Shaping a minibinder against a DUF2442 protein

The surface this binder covered on its target, a DUF2442 domain-containing protein from an unclassified Aureimonas, centered on an acidic stretch running from a strand into a short helix. Around it lay a loop bearing tyrosines and a histidine, and two helical patches rich in nonpolar side chains.

Target sequence: MTYRIQQAHALDNHRLRIVWTDGLTGTVDFERFMRTVPIYAALHDPAVFRDVRLYEYGHSIYWMGPDGCEIDICPDVLRAEIDPDVAAWIDTMASDQNRQSAAE

Starting design, a helical minibinder of 89 residues: SEERAYEVYERLRGRVPPGPYLQVLYRLAIALYRLERDPSPTNRALAEAAVDAARRMGVELPAELVERVRRGARFEEALEEIVEFFASR

A model of the two together, with the target as the first chain:
């Protein structure tokens, strides 16, 4: 199953609009990631979150963190938020956990 | 661009067991690819962060593979060995 990101931009309330190269389009709510995964804490700053960027190949999105390091996300984790087939595949991989977080 | 890193990740991702291994593989693929292309302090720190994140998620990495990462081993060979280690568990 092959997919890349064609477009991504920030919306209000820590949401992202994402268009994938296979035509899937959806809105991802990043609030849960920001609350539960320490590397995403910098995204609480709206100026950081709004500056979401797309890698040249389109394999994922990222932000520039305050220390100059890139903050990225596993593209399969990201897609799982809007694609039930990917969510089911990841859930099979993480079946021993009470949480459905695939991020650190 | 990072096309080669993602293509290698995509080829290997189906061979890892369930749990946190998918995220670990993705982060290592990017970090190792960048380190191979540019062994800068920033990319060394990124590789160390990827190893530390794996350990914090309870994913064991062989000491030999960690040393190869630090020496700038070829990223694809290192990733294949990591996946083989994950699959053997």
């Amino acid at each position: 199953m092959t997919y890349r990101i064609q477009q991504a931009h920030a919306l209000d309330n820590h949401r992202l609009r994402i268009v994938w190269t296979d035509g899937l389009t959806g809105t991802v709510d990043f609030e849960r990631f920001m609350r539960t995964v320490p590397i995403y804490a910098a995204l609480h700053d709206p100026a950081v979150f709004r500056d979401v960027r797309l890698y040249e190949y389109g394999h994922s999105i990222y932000w520039m963190g305050p220390d100059g390091c890139e903050i990225d996300i596993c593209p399969d984790v990201l897609r799982a938020e809007i694609d039930p087939d990917v969510a089911a595949w990841i859930d099979t991989m993480a079946s021993d956990q009470n949480r459905q977080s695939a991020a650190e | 661009s990072e096309e080669r890193a993602y293509e290698v990740y995509e080829r290997l991702r189906g061979r890892v067991p369930p749990g946190p291994y998918l995220q670990v593989l993705y982060r290592l693929a990017i970090a190792l690819y960048r380190l191979e292309r540019d062994p800068s302090p920033t990319n060394r720190a990124l590789a160390e962060a990827a190893v530390d994140a794996a350990r914090r998620m309870g994913v064991e990495l062989p000491a030999e593979l960690v040393e190869r990462v630090r020496r700038g081993a070829r990223f694809e060979e290192a990733l294949e060995e990591i996946v083989e280690f994950f699959a053997s568990r």

Nobody measured binding here; every structure and outcome was computed. A script chose the mutations, and each mutant was built from, and compared with, the best design so far.

At the start, the binder's first helix held target D76 through Y9 and R13. On its second helix, L22 lay against target W89, I90 and M93, Y26 covered the central stretch, and R34 formed a salt bridge with target E70.

Making G14E and Q23L in the binder sent predicted binding sharply down. Binder G14, in the first helix, had no stable contact, while Q23, in the second, had rested on target V77. The mutant could not be placed reliably on the target, so its contacts offered no explanation.

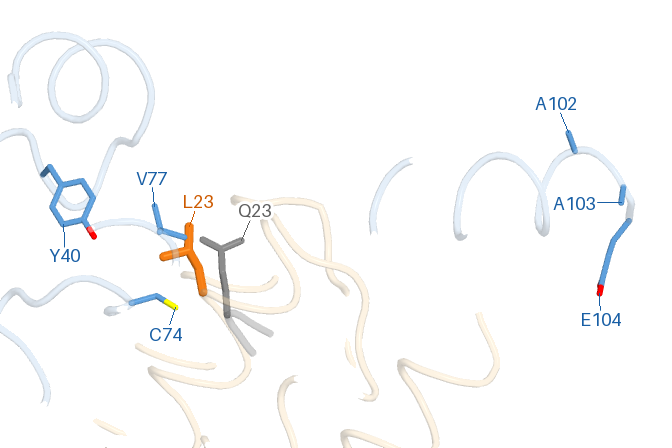
Q23L near target Y40, C74 and V77, with the old side chain gray, the new one orange and target residues blue. These views use one predicted model apiece and draw its polar contacts as dashes; the text goes by what most predictions agree on, which may be fewer bonds.

With E2D and L22W introduced, predicted affinity fell. Near the binder's N-terminus, D2 settled against target H59. The tryptophan kept the leucine's partners and added target C74, but neighboring binder Q23 lost target V77. The large ring may have crowded its surroundings.

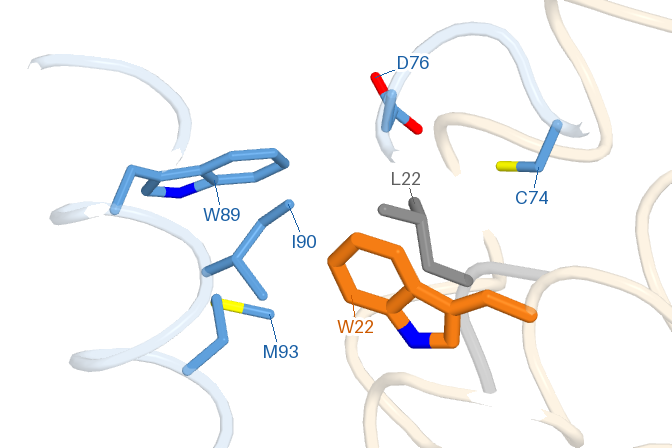
L22W among target C74, D76, W89, I90 and M93.

The S1G and Y26H mutations compromised predicted affinity. The binder's first residue only brushed the target in either form. Histidine 26 kept target C74 and P75 but gave up the tyrosine's packing against H59, D72 and I73 and its hydrogen bond to D72, a plausible cost of the shorter side chain.

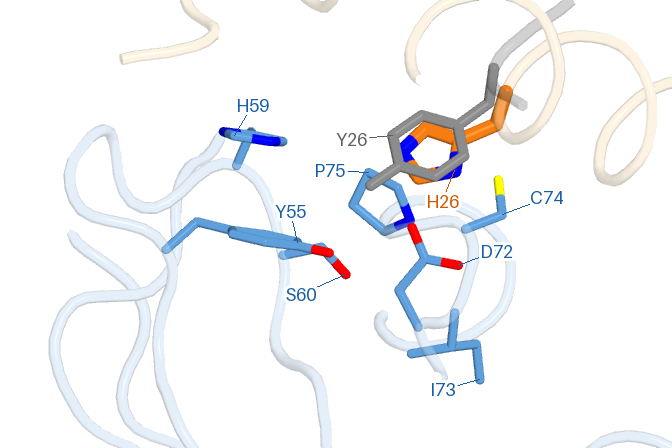
Y26H beside target H59, D72, I73, C74 and P75.

When Y26H was made together with R56M, predicted binding went up. The histidine shed the same contacts as before. In the binder's third helix, however, an arginine with no lasting contact became a methionine lying against target P38 and I39, and binder I30 gained target Y55 and H59. Covering that nonpolar patch probably helped, although R56M was never tried alone. Both mutations were carried forward.

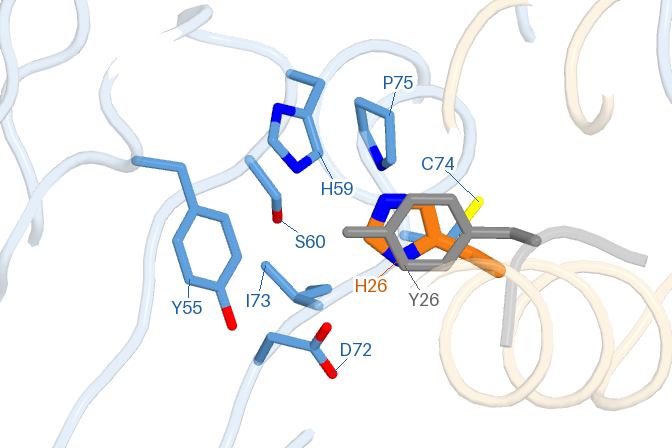
Y26H with target Y55, H59, D72, C74 and P75.

With L22K and A53G introduced, modelled affinity fell steeply. Binder L22 had leaned on target I90, whereas lysine only grazed C74, D76 and W89. Binder position 53 stayed at the fringe of target I39. A charge beside a greasy patch could have been costly, as could a flexible glycine within the third helix.

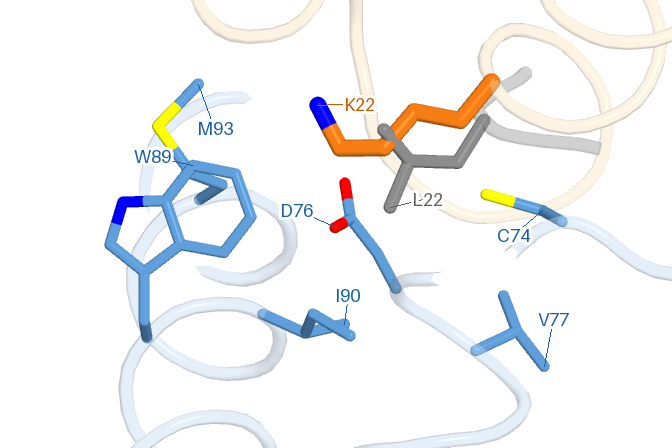
L22K near target C74, D76, W89 and I90.

The E3D and I30V mutations weakened predicted binding. In the binder's first helix, D3 kept target Y57 and added a salt bridge to R4. In the second, valine lost the isoleucine's contact with target Y55 and scarcely reached H59, suggesting that the extra carbon had helped fill the space beside those rings.

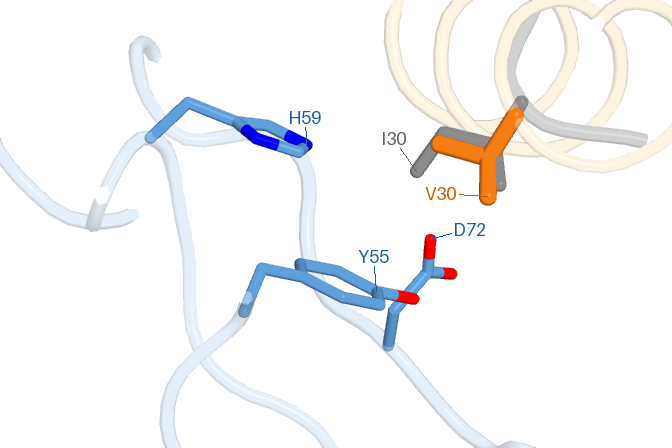
I30V beside target Y55, H59 and D72.

Making L22I and M56W brought computed binding down. Binder residue 22 switched from target I90 to C74, and tryptophan 56 kept target P38 but lost I39. Both replacements were hydrophobic, so shape may have mattered: isoleucine branches close to the backbone, and a rigid tryptophan ring cannot bend around a surface as methionine can.

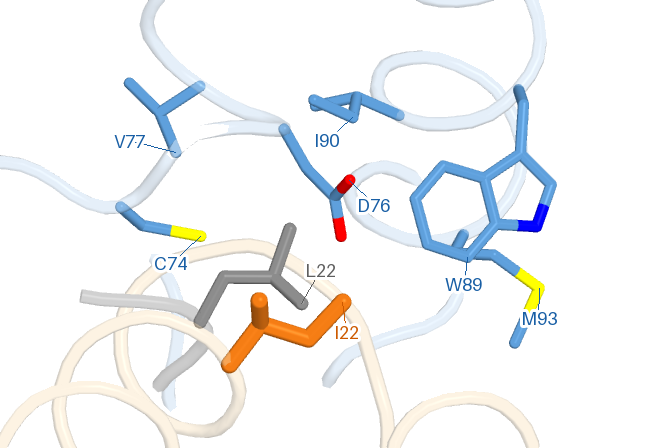
L22I among target C74, V77, I90 and M93.

With Y9M and R27E introduced, predicted affinity plunged, and no dependable bound arrangement emerged. Binder Y9 had hydrogen-bonded to target D76, while R27, on the second helix, had bonded to the backbone of target E70 and paired with D72. Removing a hydroxyl and pointing an acid at an acidic surface were both plausible causes.

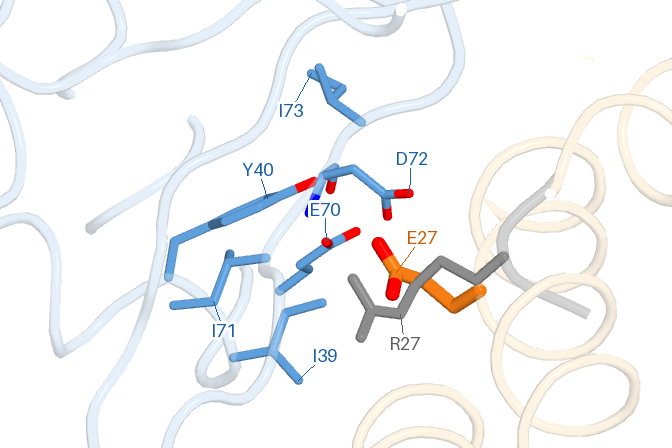
R27E near target I39, Y40, E70 and D72.

The E2V and R34Q mutations severely compromised predicted affinity. Binder E2 had hydrogen-bonded to target H59, and R34 had paired with target E70. A valine side chain cannot make that bond, nor can neutral glutamine form a salt bridge, but the mutant's position was too uncertain to show what happened.

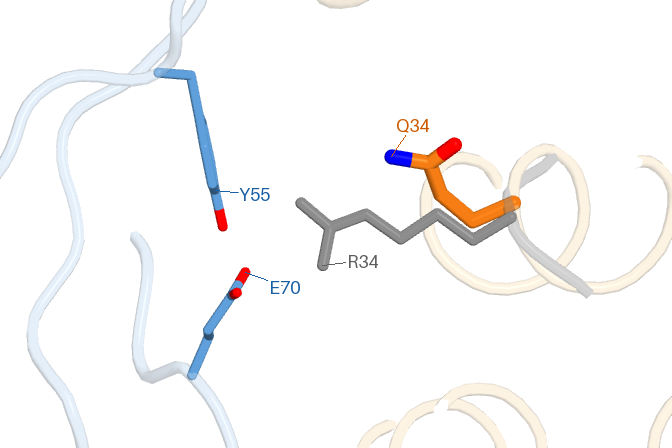
R34Q laid onto the earlier design's pose, beside target Y55 and E70.

When G14D and H26F were made, predicted binding went down. Binder D14 only skimmed target W89 and M93. Phenylalanine 26 kept target C74 and P75 and added Y55, S60 and D72, yet binder E2 lost target H59 and binder Y6 lost target Y57. The broader contact at the center may have come at the expense of the binder's N-terminal end.

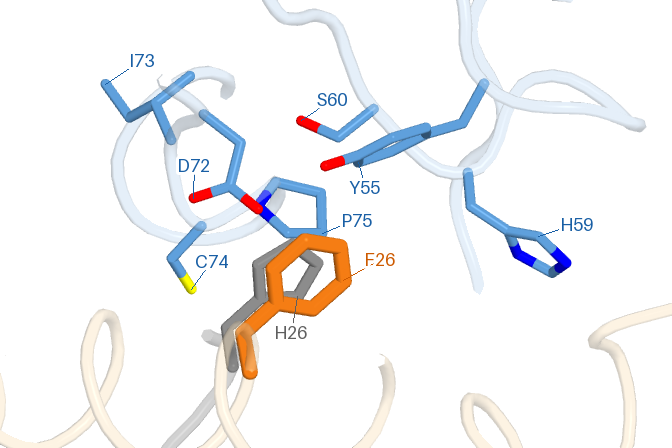
H26F with target Y55, S60, D72, C74 and P75.

With E2Q and V16H introduced, computed affinity fell a long way. Binder E2 had bonded to target H59, and V16, in the loop after the first helix, had lightly touched target M93. No trustworthy complex was predicted, leaving it unclear whether the lost charge or the more polar loop was responsible.

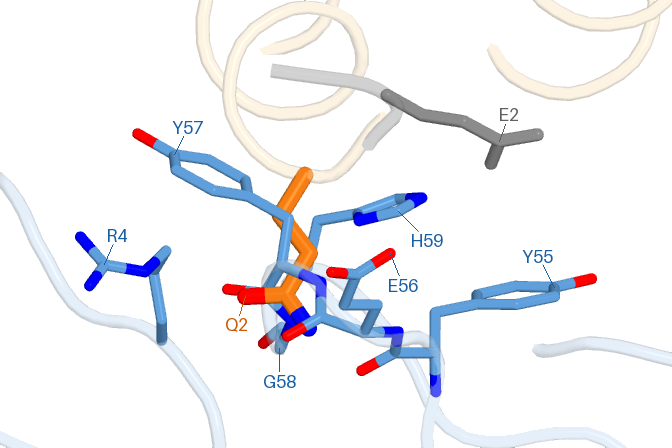
E2Q laid onto the earlier design's pose, near target Y55, Y57 and H59.

The R27M and P41L mutations boosted predicted affinity. Methionine 27 gave up the arginine's bonds to target E70 and D72 and only brushed I39 and D72, while binder position 41 made no steady contact before or after. Elsewhere, binder E10 bonded to target T2, and binder P17 and P18 reached target Q97. The local contacts did not explain the gain, though replacing proline might have altered how the third helix sat. Both mutations were kept.

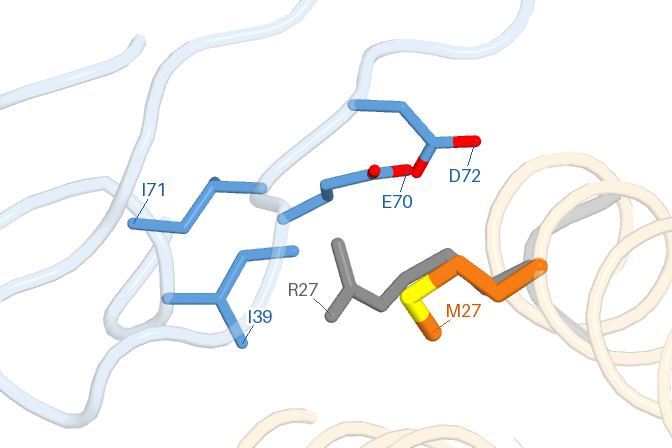
R27M beside target I39, E70, I71 and D72.

Making P18I and L22F drove predicted binding far down and left the binder without a convincing placement. Its loop residue P18 had rested on target A94 and Q97, and its L22 on target I90 and M93. Two bulkier side chains against the same target helix may have been more than the space allowed.

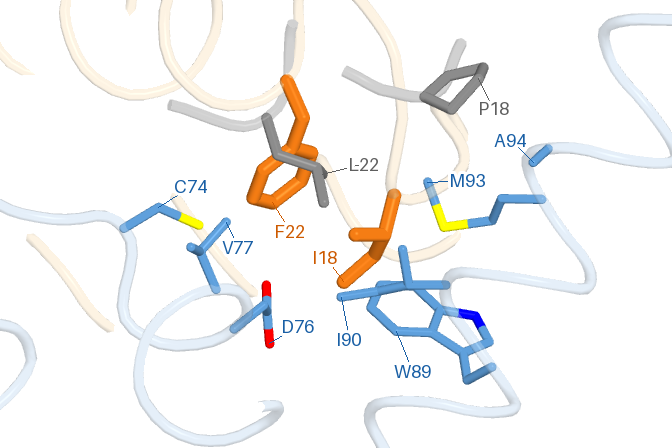
P18I and L22F laid onto the earlier design's pose, near target W89, I90, M93 and A94.

With E3D and P20S introduced, modelled affinity fell. Binder D3 kept target Y57 and added a salt bridge to R4 and a hydrogen bond to H59, while binder position 20 had no stable contact either way. Binder Q23 lost target C74, and, as in the earlier E3D mutant, binder Y6 lost target Y57. The new polar bonds perhaps displaced useful packing.

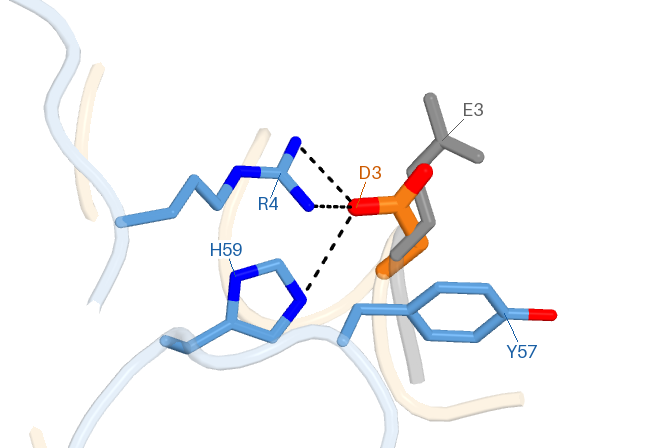
E3D with target R4, Y57 and H59.

The S1G and P18N mutations left predicted affinity about the same. Glycine dropped the serine's faint contacts with target E56 and Y57. Asparagine only grazed target M93 and A94, where proline had sat against A94 and Q97. New contacts from binder L22 to target W89 and binder M57 to target V37 may have compensated. Neither mutation was kept.

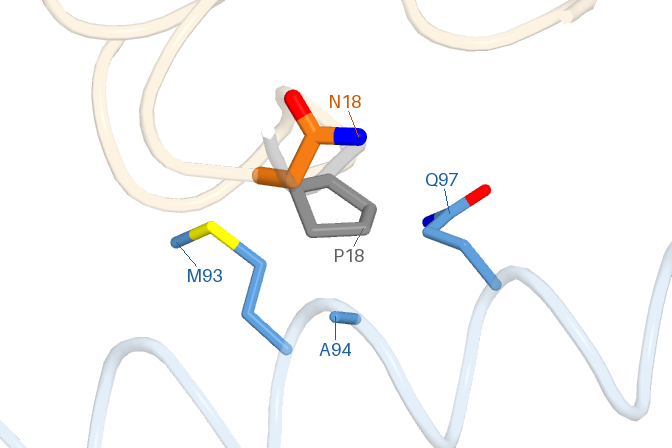
P18N near target M93, A94 and Q97.

When E3N and Q23L were made, predicted binding dropped sharply. Binder N3 kept target Y57 and bonded to R4. By now, binder Q23 had been hydrogen-bonding to target Y40 and D72 and to the backbone of D72 and C74. Leucine lay against target I73, C74 and V77 but could replace none of those bonds, which seemed the likelier cause.

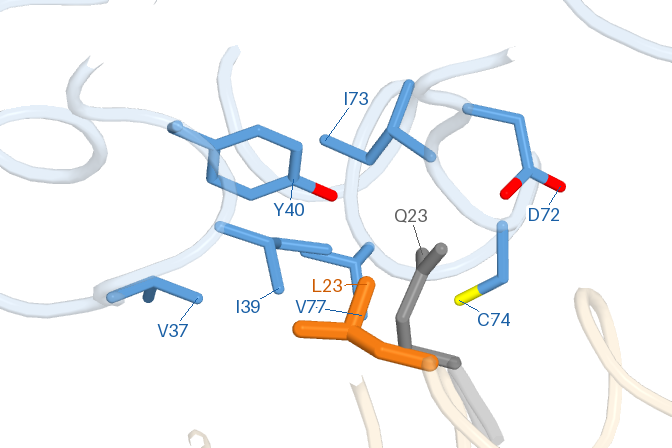
Q23L among target Y40, D72, I73, C74 and V77.

With E3K and A49F introduced, predicted affinity rose. Lysine 3 lay against target Y57 as glutamate had. On the binder's third helix, phenylalanine 49 kept the alanine's contact with target C69 and extended to I71, while binder M57 gained target V37. The added nonpolar contact may have outweighed losses elsewhere, including binder E10's bond to target T2, though the charge reversal could also have helped. Both mutations were carried forward.

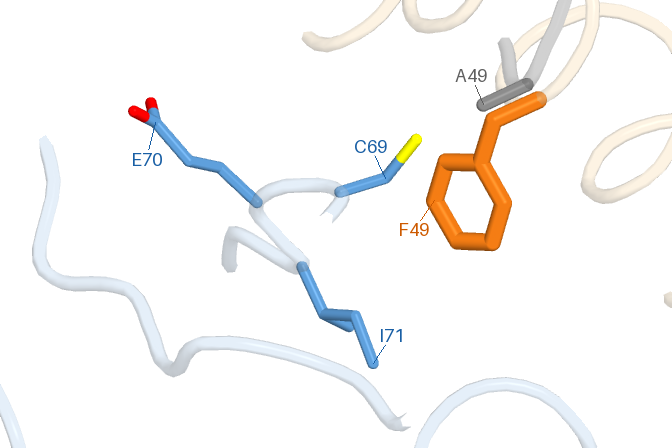
A49F beside target C69, E70 and I71.

The Y9Q and A45R mutations greatly reduced predicted affinity, with no reliable complex to inspect. Binder Y9 had touched target C74 and bonded to D76, while A45, in the third helix, had just reached target C69. Glutamine may have been too short to stand in for tyrosine, or arginine too large for its place.

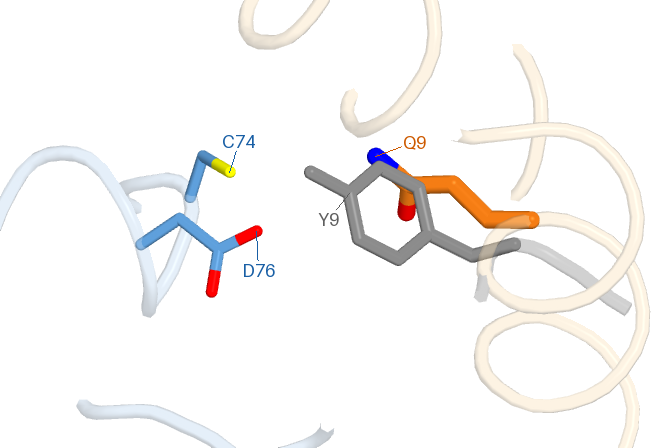
Y9Q near target C74 and D76.

The best design overall carried E3K, Y26H, R27M, P41L, A49F and R56M. It was predicted to bind far better than the starting design, and its interface was modelled with confidence.

Final sequence: SEKRAYEVYERLRGRVPPGPYLQVLHMLAIALYRLERDPSLTNRALAEFAVDAARMMGVELPAELVERVRRGARFEEALEEIVEFFASR

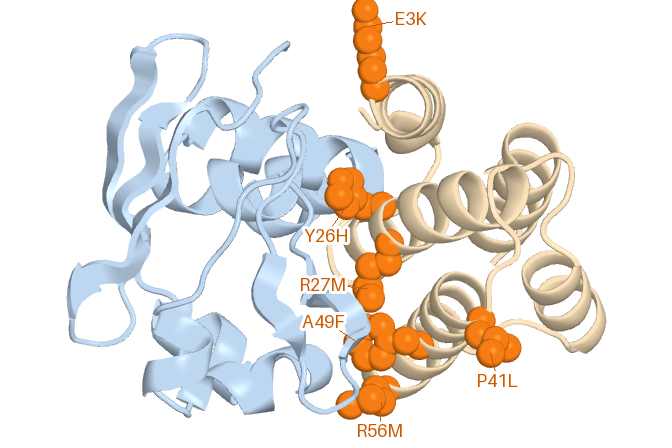
The whole final complex, with the target pale blue, the binder pale orange and side chains that differ from the start as orange spheres.

On this target, the predictions favored a polar center with hydrophobic flanks, although paired mutations made each single preference an inference. At the center, that meant binder Y9 and R13 bonding to target D76, Q23 and H26 bonding to target D72, and R34 pairing with target E70. Along the target loop holding Y55, Y57 and H59, it meant an acid at binder position 2 and packing from K3, Y6 and I30.

On the flanks, the predictions favored leucine at binder position 22 against target I90 and M93, flexible methionines at 27, 56 and 57 around target V37 to I39, and an aromatic ring at 49 over target C69 and I71. They argued against making binder position 22 charged, bulkier or differently branched, putting leucine at 23 or an acid at 27, shortening I30, or replacing Y9 or R34. Extra contacts alone were a poor guide, since several mutants gained them in one place, lost packing in another and were predicted to bind more weakly.